Mutating a nanobody against a PhoU domain-containing protein

An aspartate lends its negative charge to a largely helical site on a PhoU domain-containing protein from Bacillaceae, where it keeps company with leucines, alanines and cysteines. This protein is the target, and the binder is a nanobody. All structures and outcomes here come from a predictive model, and the real molecules may behave differently.

Target sequence: MQGEEKLIKALYLCGEDCSSTAIEAFAAANAGEIELAHKKLKEADDSYNCGRAIQLSIIKDTDGKGYREKVLAENYLLLAMNMNNMVREYVRSL

Starting nanobody: EVQLVESGGGLVQPGGSLRLSCAASGSISDINLIAWYRQAPGKGRELVAGIVKPRYIIYADSVKGRFTISRDNAKNTLYLQMNSLRPEDTAVYYCAFIRVGGDQGEASDYWGQGTLVTVSS

Backbone model:
């Protein structure tokens, strides 16, 4: 229980890192810096994978307040990965 | 496949110290989360401390300032230094490694058998 709040915060931060890095990859691609865009996409993938590892590590028991925070963080991570996938397809199309 | 072997558990007095080790049989360089969990009698398993790549270190509030997680990549070993032990730290301690594939692959978790820590006067 006591570590789960910190895990949920870390999960949210992983999602934030993933989406912001994906946005940087998009910007790099638009500036013609394709190699940098690929590097940023890989970094975003790593952030997502860390979030997934945290998600697996959270013990699923009594919820209440913690449950809502966990669900929000999980959805944020999912949306961030969807964004990264869209940017990857954009970069691939160039 | 990675096999994990914990060691270092035992009986200590309140205020004492123990150092737990978790030796891995294979490479741990691509592991996304390396952590210690514990399970007290009649309770669920809870996170004690974790290292999340690339640089997050997480402690449960109940152990912060008393426990230190560390790793030695050359030896493929995870450590937990436990100081100022209290009776409520009594539990079976497990190390866990969680890997997630880089291509949106499945997460894999590896667990040790556990080592018992008893803190009693």

Residues are numbered sequentially along each chain, not by an antibody scheme. Every mutation is in the nanobody, and each candidate is compared with the parent sequence, the best design up to that point.

What does L33→I do in CDR1? Predicted binding is far weaker, and the parent stays. The nanobody's L33 rests against the target's A53 and I54, but with isoleucine the model cannot place the binder reliably. Isoleucine branches right beside the backbone, which may suit this spot poorly even though its size matches leucine's.

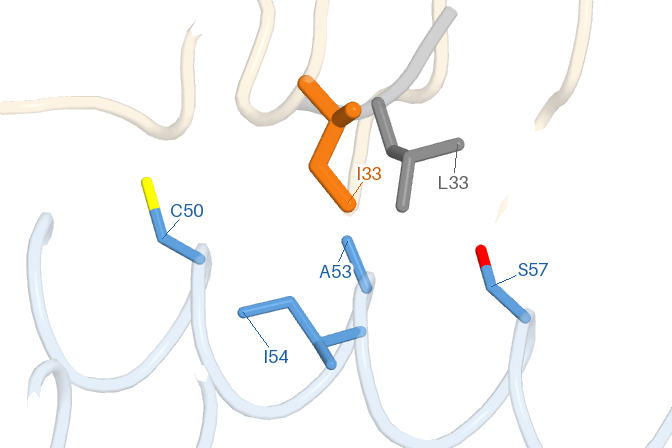
L33→I near the target's A53, I54 and S57, with the old side chain gray, the new one orange and target residues blue. These views use one predicted model apiece and draw its polar contacts as dashes; a bond that most other predictions lack is treated as absent in the text.

How does a candidate with I31→A in CDR1 and I98→A and D109→Q in CDR3 fare? Predicted affinity rises, and it becomes the parent. Position 31 stays off the target, and A98 only brushes the target's A53 and S57, which isoleucine leaned on. Q109 reaches the target's L56, unlike the aspartate, and framework Y37 gains the target's I59. A neutral side chain plausibly sits better beside leucine, but no single mutation can be credited.

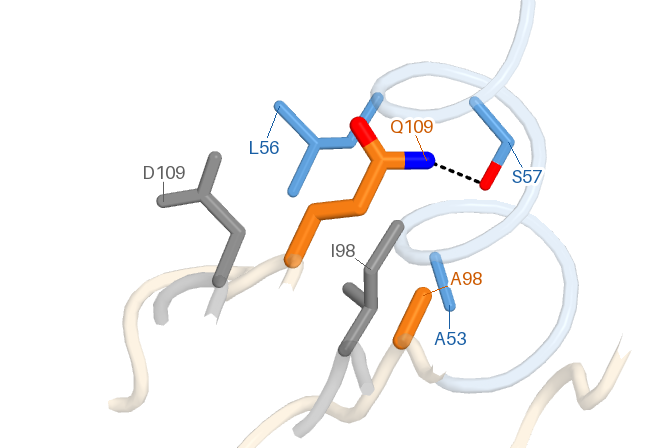
I98→A and D109→Q with the target's A53, L56 and S57.

What follows from I58→W in CDR2 together with V100→Y in CDR3? The pair is predicted to be severely damaging and is dropped. In the parent, I58 lies against the target's K6 and L7, and V100 against its N49, R52 and A53. With both rings present, no dependable complex emerges. Crowding is a reasonable guess, though either mutation could be responsible.

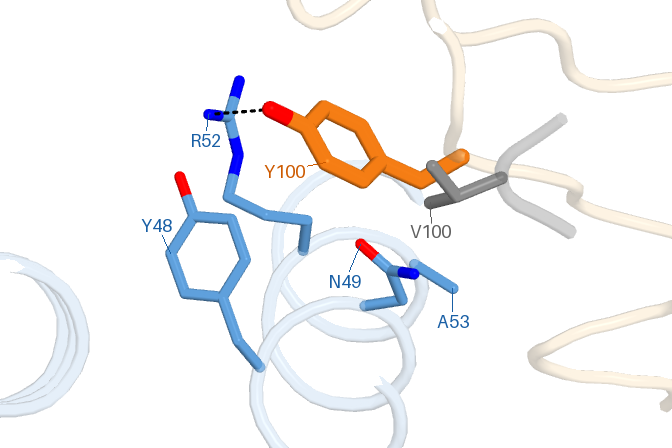
V100→Y beside the target's Y48, N49, R52 and A53.

What is the effect of Y56→D in CDR2? It is predicted to be tolerated, with no gain to displace the parent. The tyrosine touches the target's L13, whereas aspartate makes no lasting contact, and the nanobody's V52 loses the target's C50. These contacts apparently contribute little.

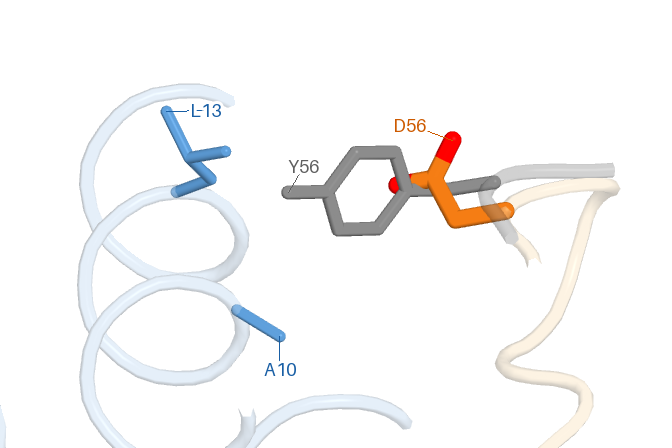
Y56→D near the target's A10 and L13.

And K53→G, in the same loop? Predicted binding is stronger, so the glycine is carried forward. The lysine lies against the target's C50, which glycine only grazes. The nanobody's Y56 now meets the target's D17, while its K64 comes near the like-charged target K6. Removing a long, charged side chain may let CDR2 settle more comfortably.

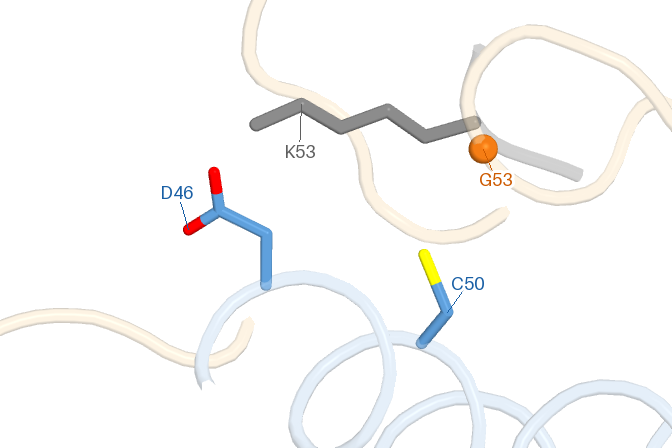
K53→G beside the target's D46 and C50.

Where do R55→Y in CDR2 and Q109→G in CDR3 lead? Predicted affinity falls, and neither is kept. Tyrosine cannot reproduce the arginine's salt bridge to the target's D17, and glycine gives up the glutamine's contact with target L56 and hydrogen bond to target S57. The nanobody's L33 gains target A53, but its Y56 and I58 lose target D17 and L7, respectively. Either mutation could explain the decline.

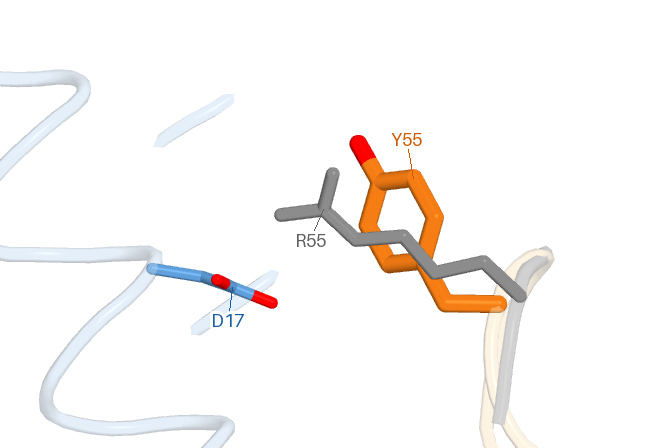
R55→Y with the target's D17.

What about V100→T alone? This mutation is predicted to be damaging, and valine remains. Threonine has nearly the same shape and hydrogen-bonds to the target's N49, but it lets go of the target's R52 and A53. The nanobody's Y56 also slips off target D17. Broad contact at position 100 seems to be worth more than the new polar bond.

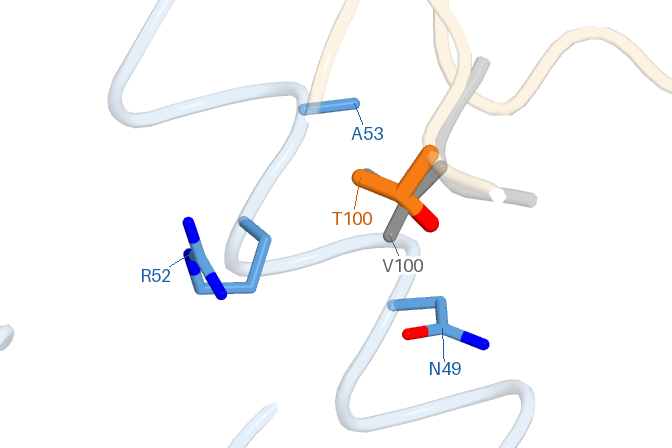
V100→T among the target's N49, R52 and A53.

How does the interface respond to Y56→F? Predicted affinity holds level, and the parent is retained. Without the hydroxyl, the hydrogen bond to the target's D17 disappears, and the ring lies against the target's A10 and L13. Other contacts shuffle, with the nanobody's R55 gaining a hydrogen bond to target S47 and its Y37 leaving target I59. The gains and losses may simply cancel.

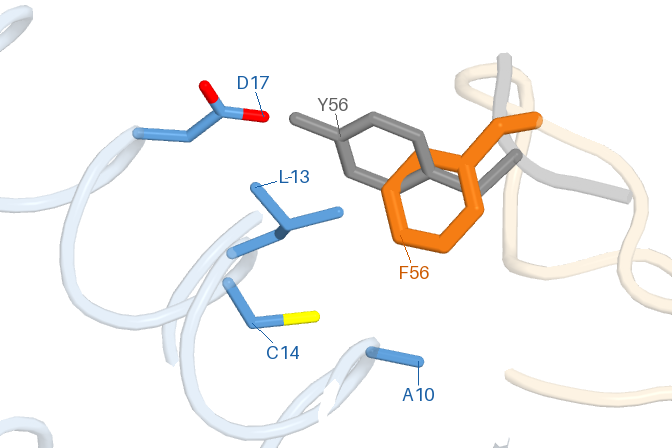
Y56→F near the target's A10, L13, C14 and D17.

What happens with V52→M in CDR2? Predicted affinity falls sharply, and the candidate is set aside. Valine fits against the target's C50 and I54, while the methionine version has no trustworthy docked arrangement. Both side chains are hydrophobic, so the likely trouble is extra length in a snug space.

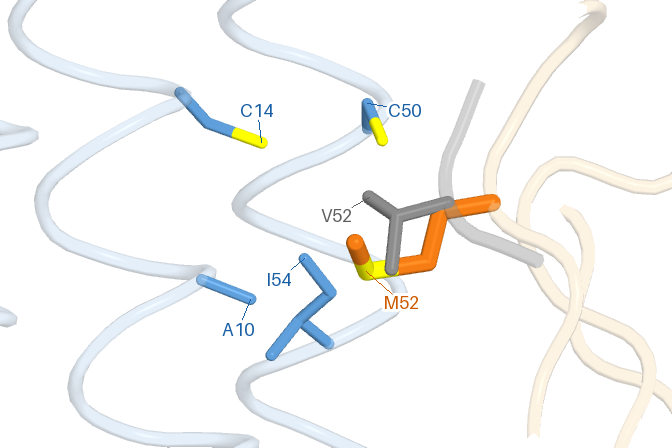
V52→M amid the target's A10, C14, C50 and I54.

What comes of N32→S in CDR1? Predicted binding is weaker, leaving the parent in place. Asparagine spans the target's N49, C50 and A53, and serine keeps only C50. The shorter reach may contribute, though the contacts alone do not establish the cause.

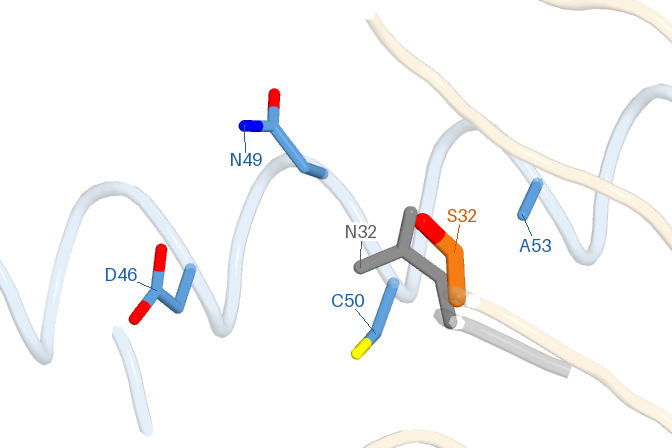
N32→S near the target's D46, N49, C50 and A53.

How do N32→G, A98→D and V100→Y work together? The combination is predicted to be damaging and goes no further. G32 scarcely reaches the target, and D98 trades contact with target A53 for a hydrogen bond to target S57. Y100 keeps valine's partners and hydrogen-bonds to target R52, while framework Y37 loses target S57 and I59. Burying a charge at 98 could be costly, but this is not isolated. Since tyrosine can be accommodated at 100 here, I58→W becomes the likelier culprit in the earlier pair.

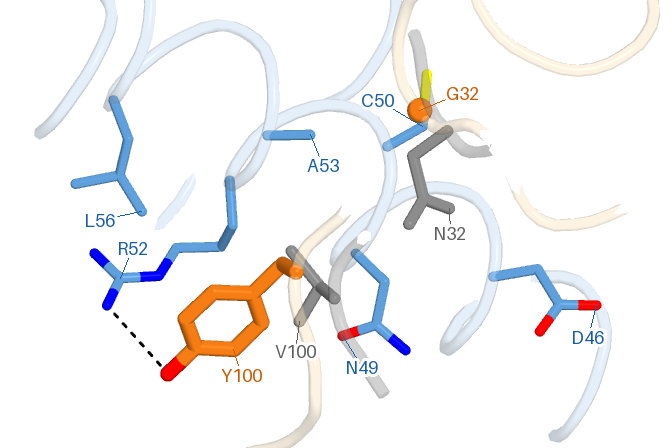
V100→Y and N32→G with the target's N49, C50, R52 and A53.

What does the single mutation I58→R bring? Predicted binding is much weaker, so isoleucine stays. Its contacts with the target's K6 and L7 give way to a complex the model cannot settle on. Arginine would put a long, positive side chain beside a lysine and a leucine, probably a poor match in both charge and shape.

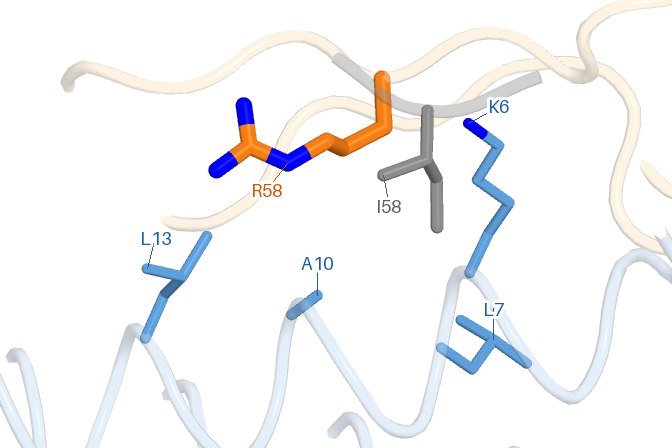
I58→R near the target's K6, L7, A10 and L13.

What if N32→G is paired with Y56→R? The pair is predicted to be tolerated, and the parent is unchanged. R56 keeps contact with the target's L13 and forms a salt bridge to its D17, but the nanobody's R55 loses its own bridge, so the interaction merely changes hands. Framework Y37 again leaves target S57 and I59. G32 gives up most of asparagine's contact with no net penalty, so either R56 compensates or lost contact does not fully explain the serine result.

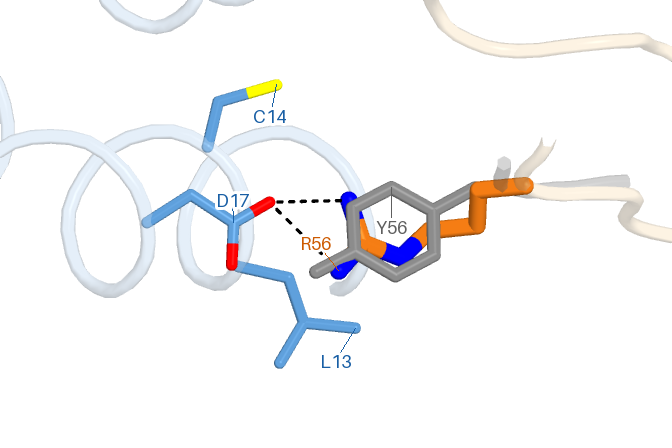
Y56→R beside the target's L13, C14 and D17.

How does L33→Y in CDR1 do alongside R55→K in CDR2? This candidate is predicted to be advantageous and takes over as parent. By now leucine only skims the target's L7, A53 and S57, whereas tyrosine presses against L7 and S57. K55 preserves the salt bridge to target D17, and the nanobody's K64 is no longer close to target K6. The ring filling spare room is a plausible cause, although the lysine may share the credit.

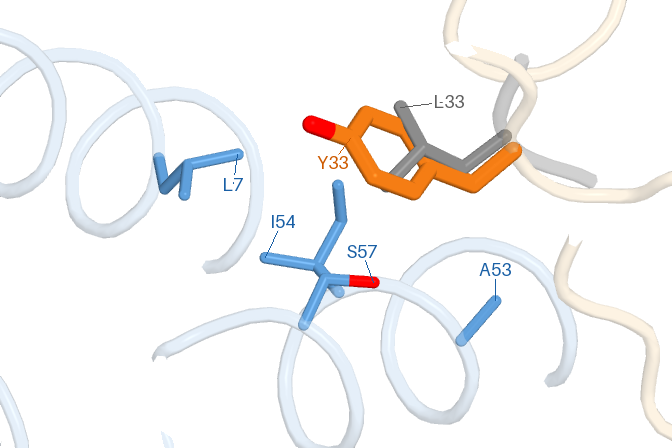
L33→Y with the target's L7, A53, I54 and S57.

What does R99→I change in CDR3? Predicted binding is much the same, and the mutation is not adopted. Neither side chain makes steady contact with the target, which probably explains why swapping a charge for a hydrophobic group matters so little.

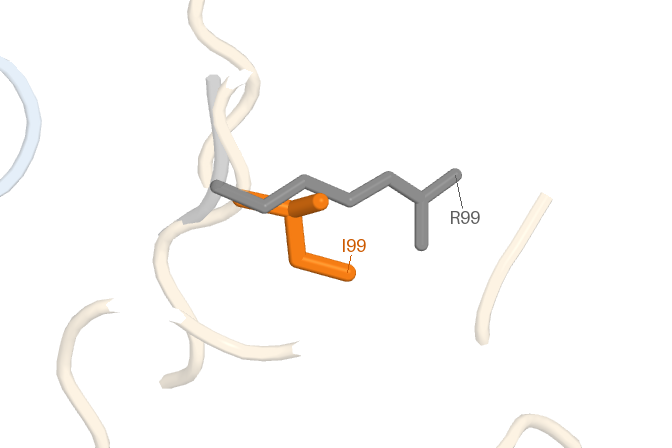
R99→I, with no target residue close enough to be drawn.

What is the result of N32→S in CDR1 with A107→P in CDR3? Predicted affinity falls, and the parent stands. Proline touches the target's L56 just as alanine does, while serine again keeps target C50 but loses N49 and A53. Serine is the main suspect because it is predicted to be damaging by itself, though an effect of proline cannot be excluded.

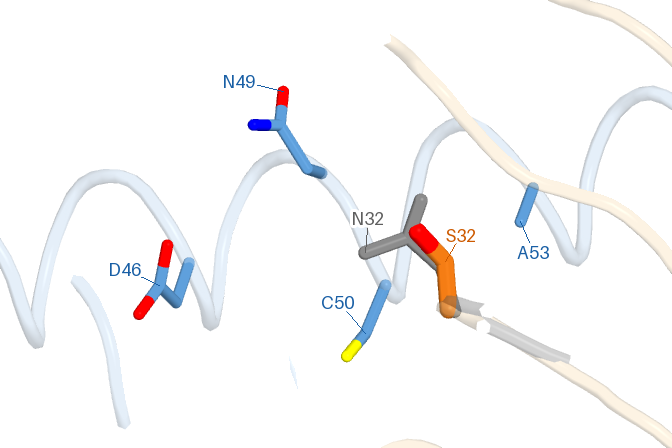
N32→S beside the target's D46, N49, C50 and A53.

What does Y33→F do in CDR1? Predicted binding is stronger, and this becomes the parent. Phenylalanine keeps the target's L7 and S57 and adds its I54, while framework D61 and S62 gain backbone hydrogen bonds to target Q2. Only the hydroxyl is removed, which suggests that this mostly hydrophobic patch prefers a wholly nonpolar ring.

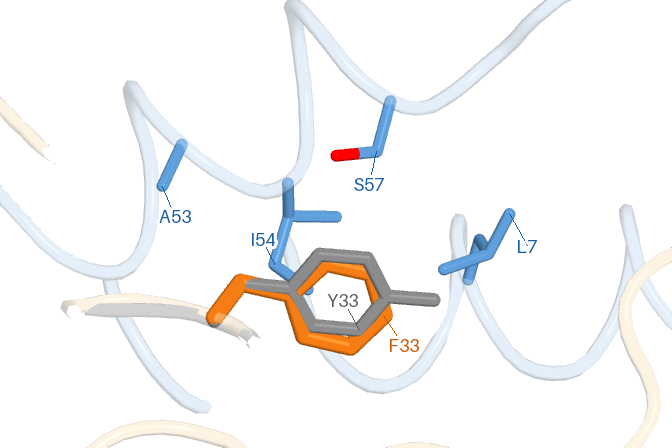
Y33→F among the target's L7, A53, I54 and S57.

That candidate is the best overall, carrying I31→A, L33→F, K53→G, R55→K, I98→A and D109→Q. Its predicted binding is far stronger than the starting nanobody's, although the modelled interface is only moderately certain.

Final nanobody: EVQLVESGGGLVQPGGSLRLSCAASGSISDANFIAWYRQAPGKGRELVAGIVGPKYIIYADSVKGRFTISRDNAKNTLYLQMNSLRPEDTAVYYCAFARVGGDQGEASQYWGQGTLVTVSS

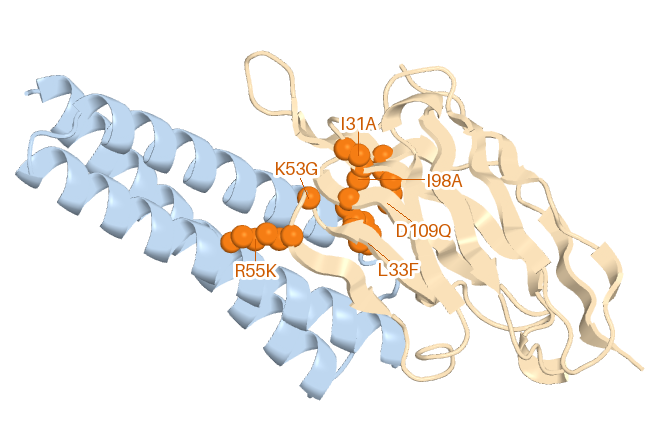
The final complex, with the target pale blue, the nanobody pale orange and side chains that differ from the start as orange spheres.

For this target, the predictions favor a closely fitted hydrophobic core. That means phenylalanine at nanobody position 33 against the target's L7, I54 and S57, a compact valine at 52 against target I54, and isoleucine at 58 against target K6 and L7. Valine at 100 and asparagine at 32 cover the area around target N49, and glycine is preferred to lysine at 53.

Around that core, the favored design has a positive side chain at 55 for the target's D17, glutamine at 109 for target L56 and S57, and alanine at 98 over target A53, though these choices are only tested in combination. Framework Y37, R45, L47, D61 and W111 add contacts whose importance is untested. Positions 56 and 99 accept quite different side chains.

The predictions argue against isoleucine at 33, methionine at 52, arginine and probably tryptophan at 58, threonine at 100 and serine at 32. They also warn against giving up a snug fit just to add a hydrogen bond.